Side-chain changes in an antibody Fv against an Anaerolineae protease inhibitor I42 family protein

The antibody covers a surface of this I42 family protein made of a short helical turn, several strand segments and neighbouring loops, where acidic side chains lie beside nonpolar ones. All structures and binding outcomes described here come from computation, not from experiment.

Target sequence: MKRTGLLFCLLLALAAVGCQSKAGQTILTEENNGQTITVAAGSEIVIKLEGNITTGYSWSVQDLDAQYLQQQGEEEYKSESDLIGAGGVSTFTFKAMQSGQTTLKMIYSRPFEKNTPPEKVFEISVDIQ

Starting Fv: VH: EVQLVESGGGLVQPGGSLRLSCAASGFPFLKYNIHWVRQAPGKGLEWIGEIYPSMGYSNVHEKFKDRFTISVDKAKNSAYLQMNSLRAEDTAVYYCTRASVLSTNLRLFTVWGQGTLVTVSS VL: DIQLTQSPSSLSASVGDRVTITCRASESISEGFNTYLQWYQQKPGKAPKLLIYAASLLRSGVPSRFSGSGSGTDFTLTISSLQPEDFATYYCQQNYDGYTFGQGTKLEIK

Structure prediction before any mutation:
Amino acid sequence: MKRTGLLFCLLLALAAVGCQSKAGQTILTEENNGQTITVAAGSEIVIKLEGNITTGYSWSVQDLDAQYLQQQGEEEYKSESDLIGAGGVSTFTFKAMQSGQTTLKMIYSRPFEKNTPPEKVFEISVDIQ
Amino acid sequence: EVQLVESGGGLVQPGGSLRLSCAASGFPFLKYNIHWVRQAPGKGLEWIGEIYPSMGYSNVHEKFKDRFTISVDKAKNSAYLQMNSLRAEDTAVYYCTRASVLSTNLRLFTVWGQGTLVTVSS
Amino acid sequence: DIQLTQSPSSLSASVGDRVTITCRASESISEGFNTYLQWYQQKPGKAPKLLIYAASLLRSGVPSRFSGSGSGTDFTLTISSLQPEDFATYYCQQNYDGYTFGQGTKLEIK
């Protein structure tokens, strides 16, 4: 059957490439939470997360294994508008340092409320090839 | 350009009071904690306290809690260190610094003001 | 408070020398993959400048002759080939519980 052979090739191609590993940068949002992300060593992972710093909440990285992923520069925050109380987007950039597997976990919390569970969690598995 | 500028230092007598200001510019003021750190002449760095500007929550070291308070004015993008009951040992250069959070809850003092000198002397 | 003790308190060295400075914490400041130890450089009349964070990670723009190592309670800052601009005072700093600086190590020209 001609379609069966083509589907098999497409499935192998998708599995071999992974998500967005080309162009040296993979862009993720909250829609990617819980996924396994495949990237090349030396490439960047850019994570864009919604938040509102006027509420005292902020995104932070948990238990990053620096042998595999290193944050590049500071978090960048951009408000959606100039209105008082406006939300915004936090952008985090990570470099994939070497081949292997690691977890990237981020939490959305108020840093001064240490005994409170995080409001949101973003967690991915990263397969670096 | 990201900048912190301290002001309000000077000569004050023992028992006196002084308010230091830290004017912030070039970054989202509500995103970053402002910290106060001092350095007595010829001595090391000593942390005084911090403030979370969005909610006005401050955390002052127990050594200073009865005499020093930290506050913000969000409209002026400024933090303040109010120092009361000053003593000779409070003579120091006072810095404000912005703590960046990088990776896992690391608090990195990446931006510093130039410092303002407080001299407590009769 | 977590105390940080640096050794030596002062050090004389020549351009080109390899220099090692230690910092000991009174209790562990490592947890999981995290180590809450920074190194700062301070020149006279200037504010401190961050060099190394998380014990071993080099801040962008800091020369590769600077390196850090250690975990738990024992940490080391190394300058592999001392340059004229490296004569300064060096501080370790922790933020595992509160904020504490070491007493400083003054590095002078021999």
């Amino acid at each position: 059957m001609k379609r069966t052979g083509l589907l098999f090739c497409l499935l192998l191609a998708l599995a071999a490439v992974g998500c967005q590993s080309k162009a040296g940068q993979t862009i993720l949002t909250e829609e990617n939470n819980g996924q396994t992300i495949t990237v090349a060593a030396g490439s960047e992972i850019v994570i864009k997360l919604e938040g509102n710093i006027t509420t005292g909440y902020s995104w932070s990285v948990q238990d990053l294994d620096a042998q595999y992923l290193q944050q590049q520069g500071e978090e960048e925050y951009k408000s959606e508008s100039d209105l008082i109380g406006a939300g915004g987007v936090s952008t985090f950039t990570f470099k994939a340092m070497q081949s292997g597997q690691t977890t990237l976990k981020m939490i959305y919390s108020r840093p001064f409320e240490k005994n409170t569970p995080p409001e949101k969690v973003f967690e991915i598995s990263v397969d670096i090839q | 350009e990201v900048q912190l500028v301290e002001s309000g230092g000077g000569l004050v007598q023992p028992g006196g009071s002084l308010r230091l200001s830290c004017a912030a510019s070039g970054f989202p003021f509500l995103k970053y904690n402002i910290h106060w750190v001092r350095q007595a002449p010829g001595k090391g760095l000593e942390w005084i306290g911090e403030i979370y500007p969005s909610m006005g929550y401050s955390n002052v070291h127990e050594k200073f809690k009865d005499r020093f308070t930290i506050s913000v004015d969000k409209a002026k993008n400024s933090a303040y260190l109010q120092m009361n009951s000053l003593r000779a040992e409070d003579t120091a250069v006072y810095y404000c610094t912005r703590a960046s959070v990088l990776s896992t809850n690391l608090r990195l003092f990446t931006v510093w003001g130039q410092g303002t000198l407080v001299t407590v002397s009769s | 408070d977590i105390q940080l003790t640096q050794s030596p308190s002062s050090l004389s060295a020549s351009v080109g020398d390899r220099v090692t400075i230690t910092c000991r914490a009174s209790e562990s400041i490592s947890e999981g993959f995290n180590t809450y130890l920074q190194w700062y450089q301070q020149k006279p009349g200037k504010a401190p400048k961050l060099l190394i964070y998380a014990a071993s990670l080099l801040r962008s723009g800091v020369p590769s002759r600077f390196s850090g190592s250690g975990s738990g309670t024992d940490f080391t800052l190394t300058i592999s080939s001392l340059q004229p601009e490296d004569f300064a005072t060096y501080y370790c700093q922790q933020n595992y519980d509160g904020y504490t600086f070491g007493q400083g190590t003054k590095l002078e020209i021999k």

Residues are numbered sequentially along each chain, without an antibody numbering scheme. In the starting model, heavy-chain CDR-H1 lies against target I53, T54 and E75, CDR-H2 covers G56, P111 and F112, and CDR-H3 meets Q71 and E74. The light chain contacts the target loop from D63 to A66. Each mutant is built on, and compared with, the best design so far, initially the starting Fv.

1. Heavy-chain Y52E+R98Y+S100T is expected to reduce affinity greatly. In CDR-H2, Y52 packs against target P111 and F112, whereas glutamate retains only F112. In CDR-H3, tyrosine cannot replace the salt bridge from R98 to target E74, and T100 touches E74 without the hydrogen bond that serine makes. Weaker nonpolar packing and the loss of two polar partners for one carboxylate could both contribute. The starting Fv is retained.

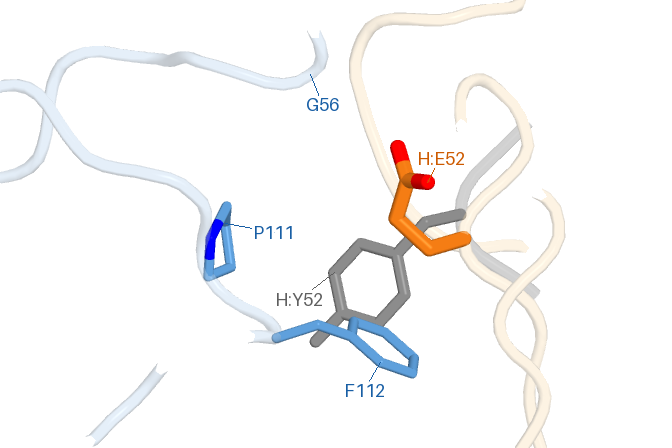
Heavy-chain Y52E near target G56, P111 and F112, with the old side chain gray, the new one orange and target residues blue, as in all close-ups. In every panel, a dashed line is a polar contact in that particular model; the text counts only contacts that most of the models share.

2. With heavy-chain Y52R alone, predicted binding is weaker. Arginine keeps the contact with target P111 and adds a hydrogen bond to S58, but no longer packs against F112. An aromatic ring probably suits this proline and phenylalanine pair better than a flexible, charged side chain. The change is dropped.

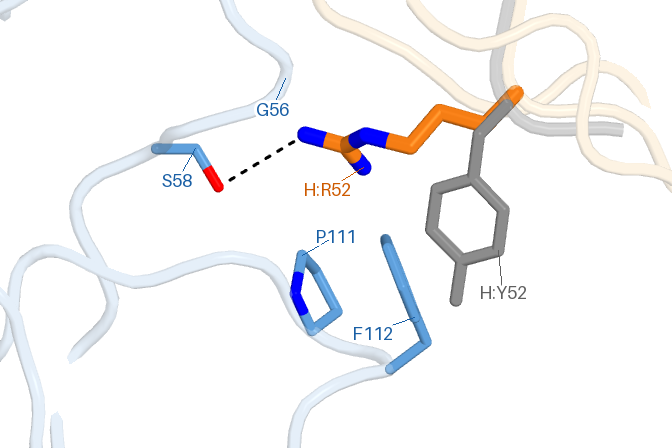
Heavy-chain Y52R with target G56, S58, P111 and F112.

3. Heavy-chain S103R, in CDR-H3, is predicted to boost binding. Serine makes a backbone hydrogen bond to target Q71; arginine instead lies against V61 and L64, presumably using its long aliphatic stem. Neighbouring heavy-chain T104 gains a hydrogen bond to target S60 and packing against target I107, although light-chain F33 and N34 lose contacts with target D63. The benefit may come from this resettling of the loop as much as from arginine itself. This mutant becomes the best design so far.

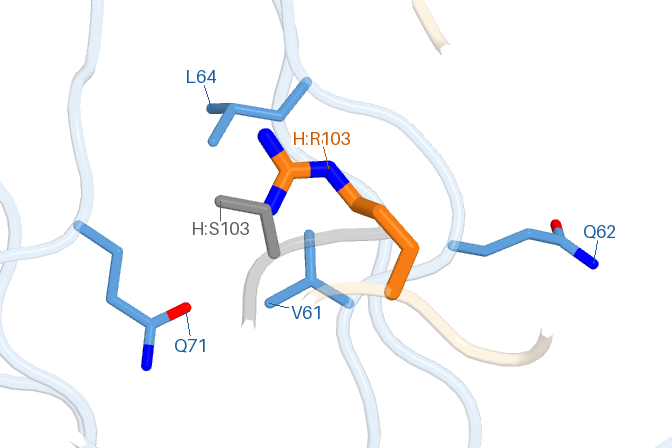
Heavy-chain S103R with target V61, Q62, L64 and Q71.

4. The modelled interface deteriorates with heavy-chain P28T+K31L plus light-chain F33Y. In CDR-H1, position 28 stays peripheral, while L31 keeps lysine's packing against target I53 and Y77 but loses the contact and salt bridge with E75. Light-chain Y33 touches target D65 but not L64. Heavy-chain S100 switches its hydrogen bond from target E74 to E75, and heavy-chain T104 loses contacts with target V61 and I107. No single change can be blamed, and none is kept.

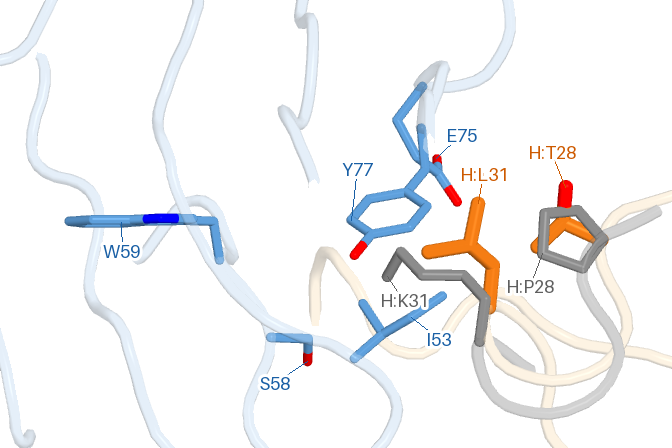
Heavy-chain K31L and P28T with target I53, S58, W59, E75 and Y77.

5. Heavy-chain R103V+N105A plus light-chain N34G is predicted to diminish binding sharply. Valine only grazes the target stretch from V61 to L64, where arginine packs, and alanine loses a marginal contact with target K114. Glycine in CDR-L1 removes the hydrogen bond from N34 to the backbone of target Q62. Heavy-chain T104 also releases target S60 and I107, suggesting a general loosening along this edge. The S103R design stays in place.

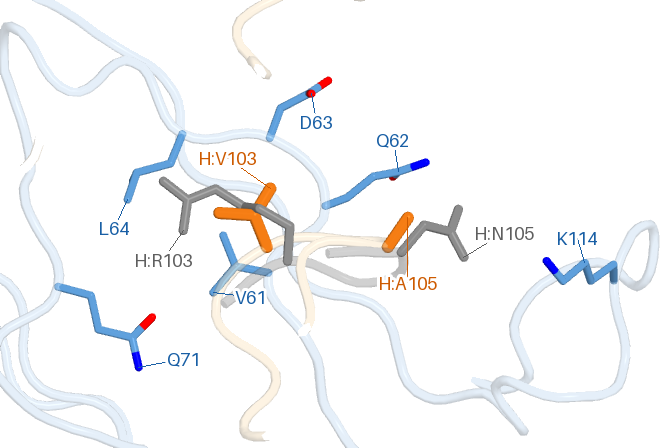
Heavy-chain R103V and N105A with target V61 to L64, Q71 and K114.

6. Heavy-chain R107V is expected to reduce affinity. This CDR-H3 arginine merely brushes target P111, and valine makes no lasting contact. Light-chain N34 regains its hydrogen bond to target D63, but heavy-chain T104 loses target S60 and I107. The effect therefore seems indirect, perhaps through loop shape, and R107 is retained.

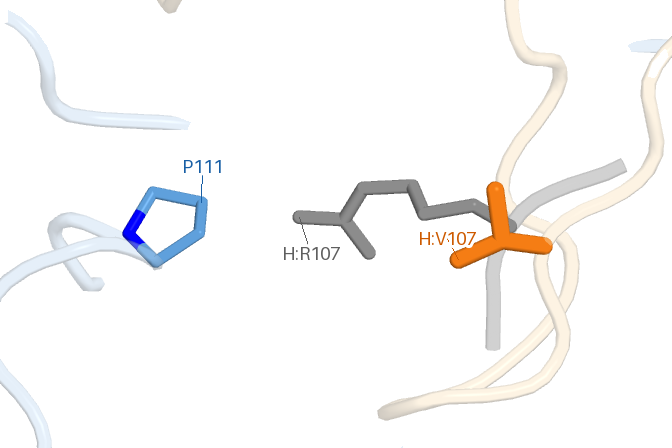
Heavy-chain R107V beside target P111.

7. For heavy-chain K31Y+Y52L plus light-chain F33K, predicted binding is much weaker. The original residues supply a salt bridge to target E75, packing against P111 and F112, and packing against L64 and D65, respectively. The model cannot place the mutant reliably, so its new contacts cannot be interpreted. Disturbing three separate patches at once may be too much, and the set is discarded.

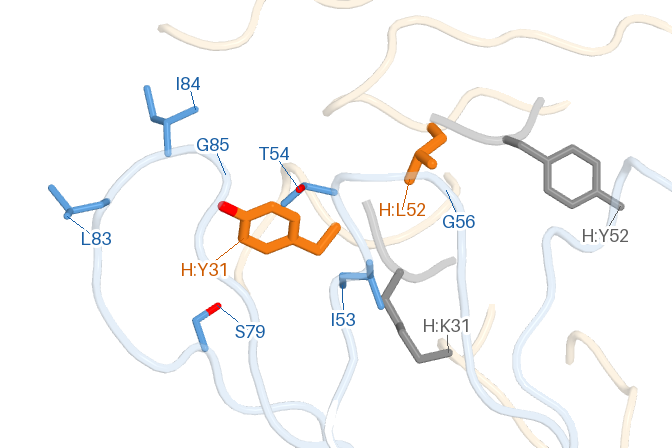
Heavy-chain K31Y and Y52L with target residues including I53, T54, G56 and I84.

8. Light-chain F33Y alone leaves predicted binding essentially unchanged. Both rings pack against target L64 and D65, and the added hydroxyl finds no partner. This suggests that the change is not, by itself, the cause of the decline in mutant 4. Phenylalanine stays.

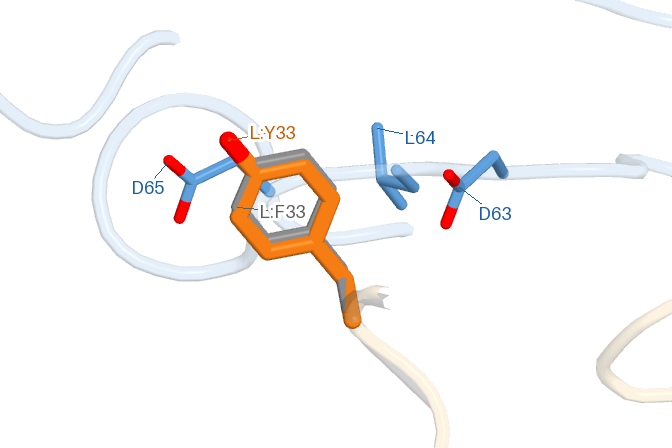
Light-chain F33Y with target D63, L64 and D65.

9. Light-chain L57K, in CDR-L2, is predicted to diminish binding. Leucine makes only glancing contact with target Q70 in this background, and lysine does likewise with A66, forming no salt bridge to the nearby acidic loop. Light-chain F33 gains packing against target D63. These contacts do not explain the decline, and the change is dropped.

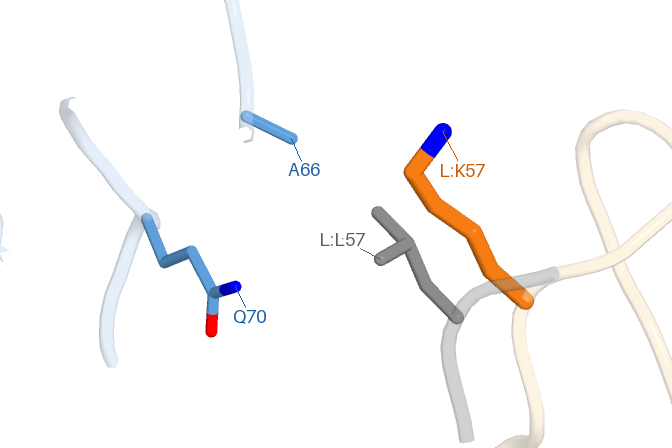
Light-chain L57K with target A66 and Q70.

10. The modelled interface improves with heavy-chain K31L+R103T+T104S. L31 packs against target I53 and E75, giving up lysine's salt bridge and its contact with Y77. T103 only skims target L64 and Q71, while S104 trades threonine's contacts with S60, V61 and I107 for hydrogen bonds to the backbone of D63 and L64. Heavy-chain V101 gains a backbone hydrogen bond to target Q71, heavy-chain L102 packs against E74, and light-chain F33 gains a backbone hydrogen bond to D63. Smaller side chains may let CDR-H3 seat differently, but the credit belongs to the set, particularly as K31L also appears in mutant 4. All three changes are carried forward in the new best design so far.

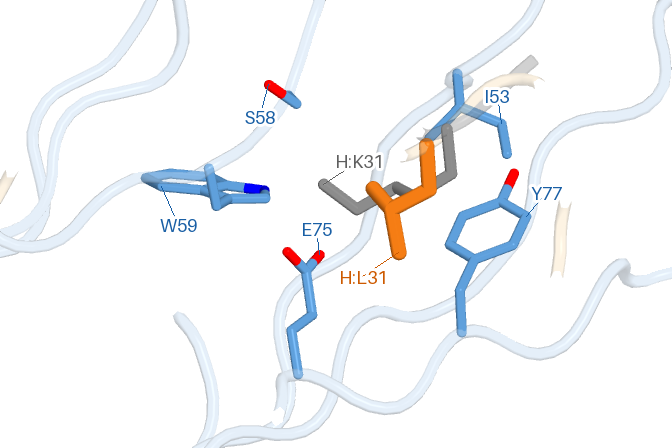
Heavy-chain K31L with target I53, S58, W59, E75 and Y77.

11. In this new background, light-chain F33Y makes no appreciable difference to expected affinity. Either residue packs against target D63, L64 and D65 and forms the backbone hydrogen bond to D63. The hydroxyl again appears to add nothing, so F33 remains.

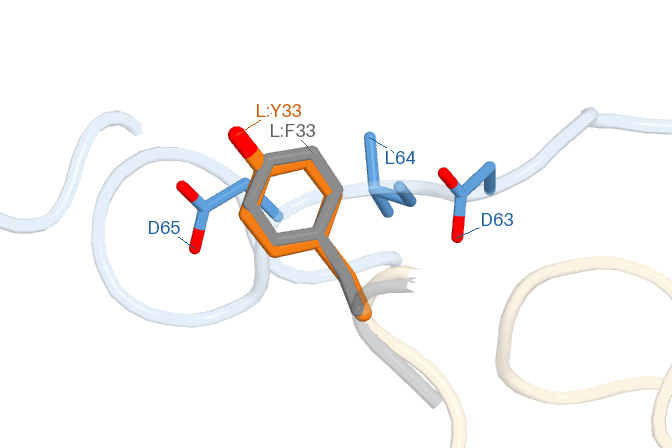
Light-chain F33Y beside the target loop residues D63, L64 and D65.

12. With heavy-chain L108R, predicted binding is weaker. This CDR-H3 leucine has no stable target contact, whereas arginine forms a salt bridge with target E75. The antibody shifts, however: heavy-chain L31 leaves E75, Y32 loses its hydrogen bond to the E75 backbone, and S100 loses its bond to E74. The new ion pair and other gained contacts apparently fail to compensate, and L108 is kept.

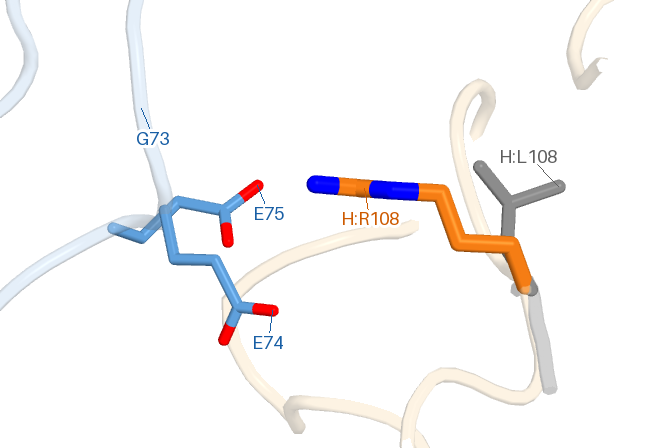
Heavy-chain L108R with target G73, E74 and E75.

13. Heavy-chain V101R+N105T+R107H, all in CDR-H3, is expected to reduce affinity. R101 replaces the backbone hydrogen bond to target Q71 with bonds to W59 and E74 and a salt bridge to E75. T105 loses asparagine's hydrogen bond to target Q62, and H107 no longer grazes P111. Heavy-chain S104 moves from target L64 toward S60 and V61, and heavy-chain S100 stops packing against E74. The new polar contacts seem to come at the cost of the loop's previous fit, and the set is not adopted.

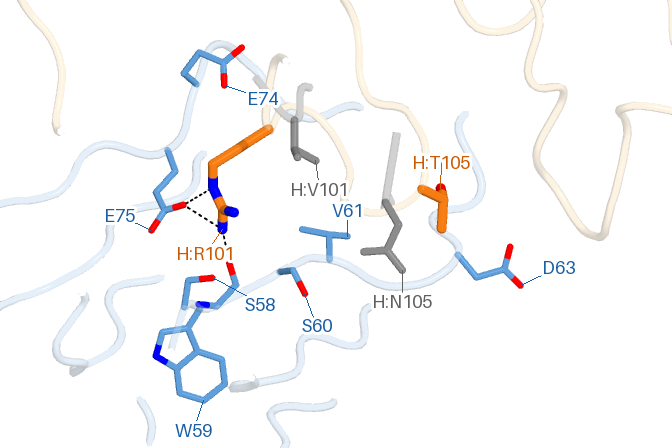
Heavy-chain V101R and N105T with target residues including W59, V61, E74 and E75.

14. The modelled interface deteriorates with light-chain N95D, in CDR-L3. Neither residue contacts the target steadily, yet heavy-chain S100 moves from target E74 to E75 and heavy-chain Y32 loses its bond to the E75 backbone. Added negative charge might disturb the neighbouring loops or be unfavourable opposite an acidic surface, but no direct contact accounts for the result. N95 is retained.

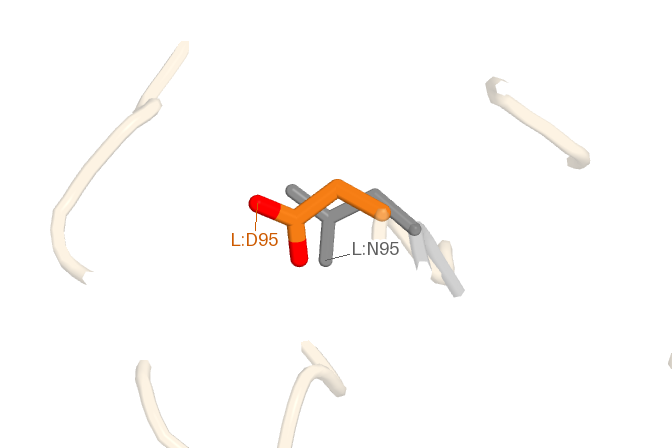
Light-chain N95D, with no target residue close enough to be drawn.

15. Heavy-chain V101R+L108R plus light-chain F33Y is predicted to diminish binding severely. R101 again exchanges the bond to target Q71 for a salt bridge with E75 and hydrogen bonds, here to S58, W59 and E74. R108 finds no steady partner, light-chain Y33 loses hold of target D63 to D65, and heavy-chain S100 loses E74. Because F33Y is neutral alone, the arginines are the likelier cause, although the changes may interact. Mutant 10 remains the best design so far.

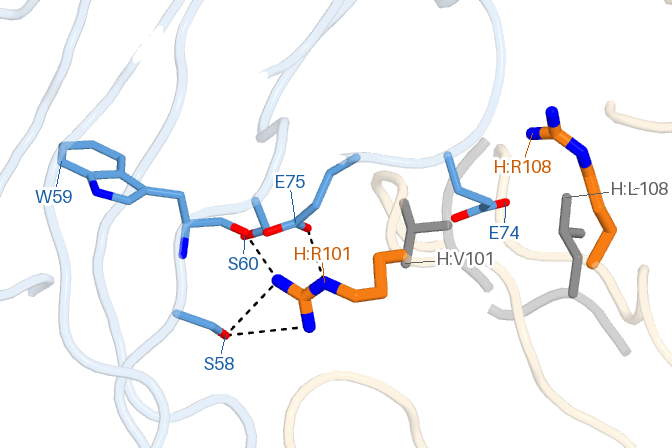
Heavy-chain V101R and L108R with target S58, W59, S60, E74 and E75.

16. Predicted binding is weaker for heavy-chain Y32Q+Y52F plus light-chain E31D. In CDR-H1, glutamine loses the hydrogen bonds that Y32 makes to target E74 and the E75 backbone. F52 preserves packing against target P111 and F112, while light-chain D31 loses only a faint contact with target D63. Heavy-chain V101 also releases target Q71. The contacts point toward Y32Q, although it is not tested alone, and none of the changes is kept.

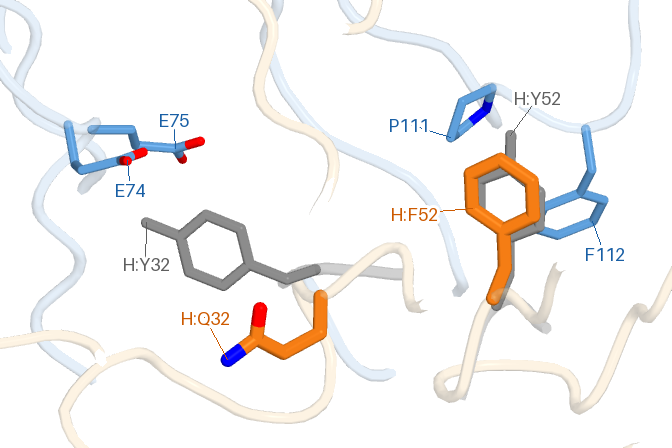
Heavy-chain Y52F and Y32Q with target E74, E75, P111 and F112.

17. Heavy-chain R98H is expected to reduce affinity greatly. Histidine, shorter and mostly uncharged, does not maintain the salt bridge to target E74. The antibody shifts, heavy-chain S100 exchanges target E74 for E75, and heavy-chain L31 and Y32 lose contacts with E75. Together with mutant 1, this suggests that R98 holds the surrounding polar network in register. The change is discarded.

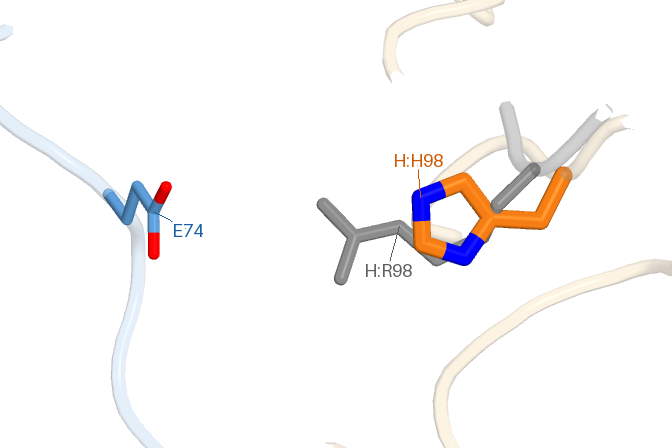
Heavy-chain R98H beside target E74.

The best design overall is mutant 10, which differs from the starting Fv by heavy-chain K31L+S103T+T104S. Its predicted binding is far stronger than that of the start, and its interface is modelled with confidence.

Final Fv: VH: EVQLVESGGGLVQPGGSLRLSCAASGFPFLLYNIHWVRQAPGKGLEWIGEIYPSMGYSNVHEKFKDRFTISVDKAKNSAYLQMNSLRAEDTAVYYCTRASVLTSNLRLFTVWGQGTLVTVSS VL: DIQLTQSPSSLSASVGDRVTITCRASESISEGFNTYLQWYQQKPGKAPKLLIYAASLLRSGVPSRFSGSGSGTDFTLTISSLQPEDFATYYCQQNYDGYTFGQGTKLEIK

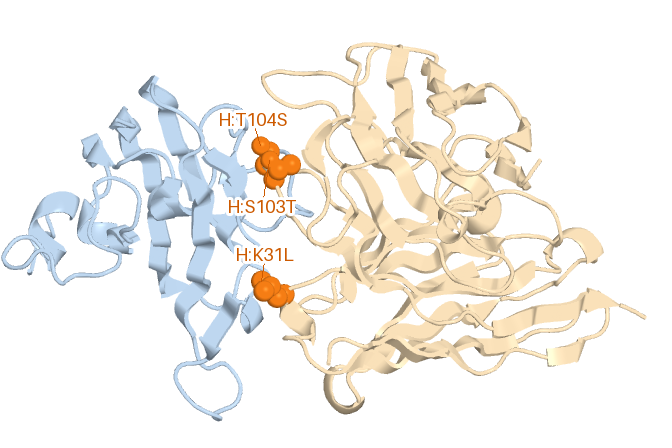
The whole final complex, with the target pale blue, the antibody pale orange and side chains that differ from the start as orange spheres.

The predictions favor a binder organised around target E74, with arginine at heavy-chain 98 for the salt bridge, and tyrosine at 32 and serine at 100 for hydrogen bonds. They also favor an aromatic ring at heavy-chain 52 against target P111 and F112, flanked by M55 and Y57, which are never varied. Heavy-chain L30 and L31 cover target I53, and a salt bridge from position 31 to target E75 is not required.

Along the target stretch from Q62 to D65, the preferred model has small hydroxyl-bearing residues at heavy-chain 103 and 104, selected together with L31, and hydrogen-bonding asparagines at heavy-chain 105 and light-chain 34. Light-chain 33 accepts either phenylalanine or tyrosine.

The predictions disfavor replacing heavy-chain R98, putting a charge at heavy-chain 52, and adding arginine at heavy-chain 101 or 108, even when it pairs with target E75. Positions with little direct contact also need care, as heavy-chain R107V and light-chain L57K and N95D each weaken predicted binding. On this acidic surface, preserving the arrangement around target E74 appears to matter more than adding complementary charge.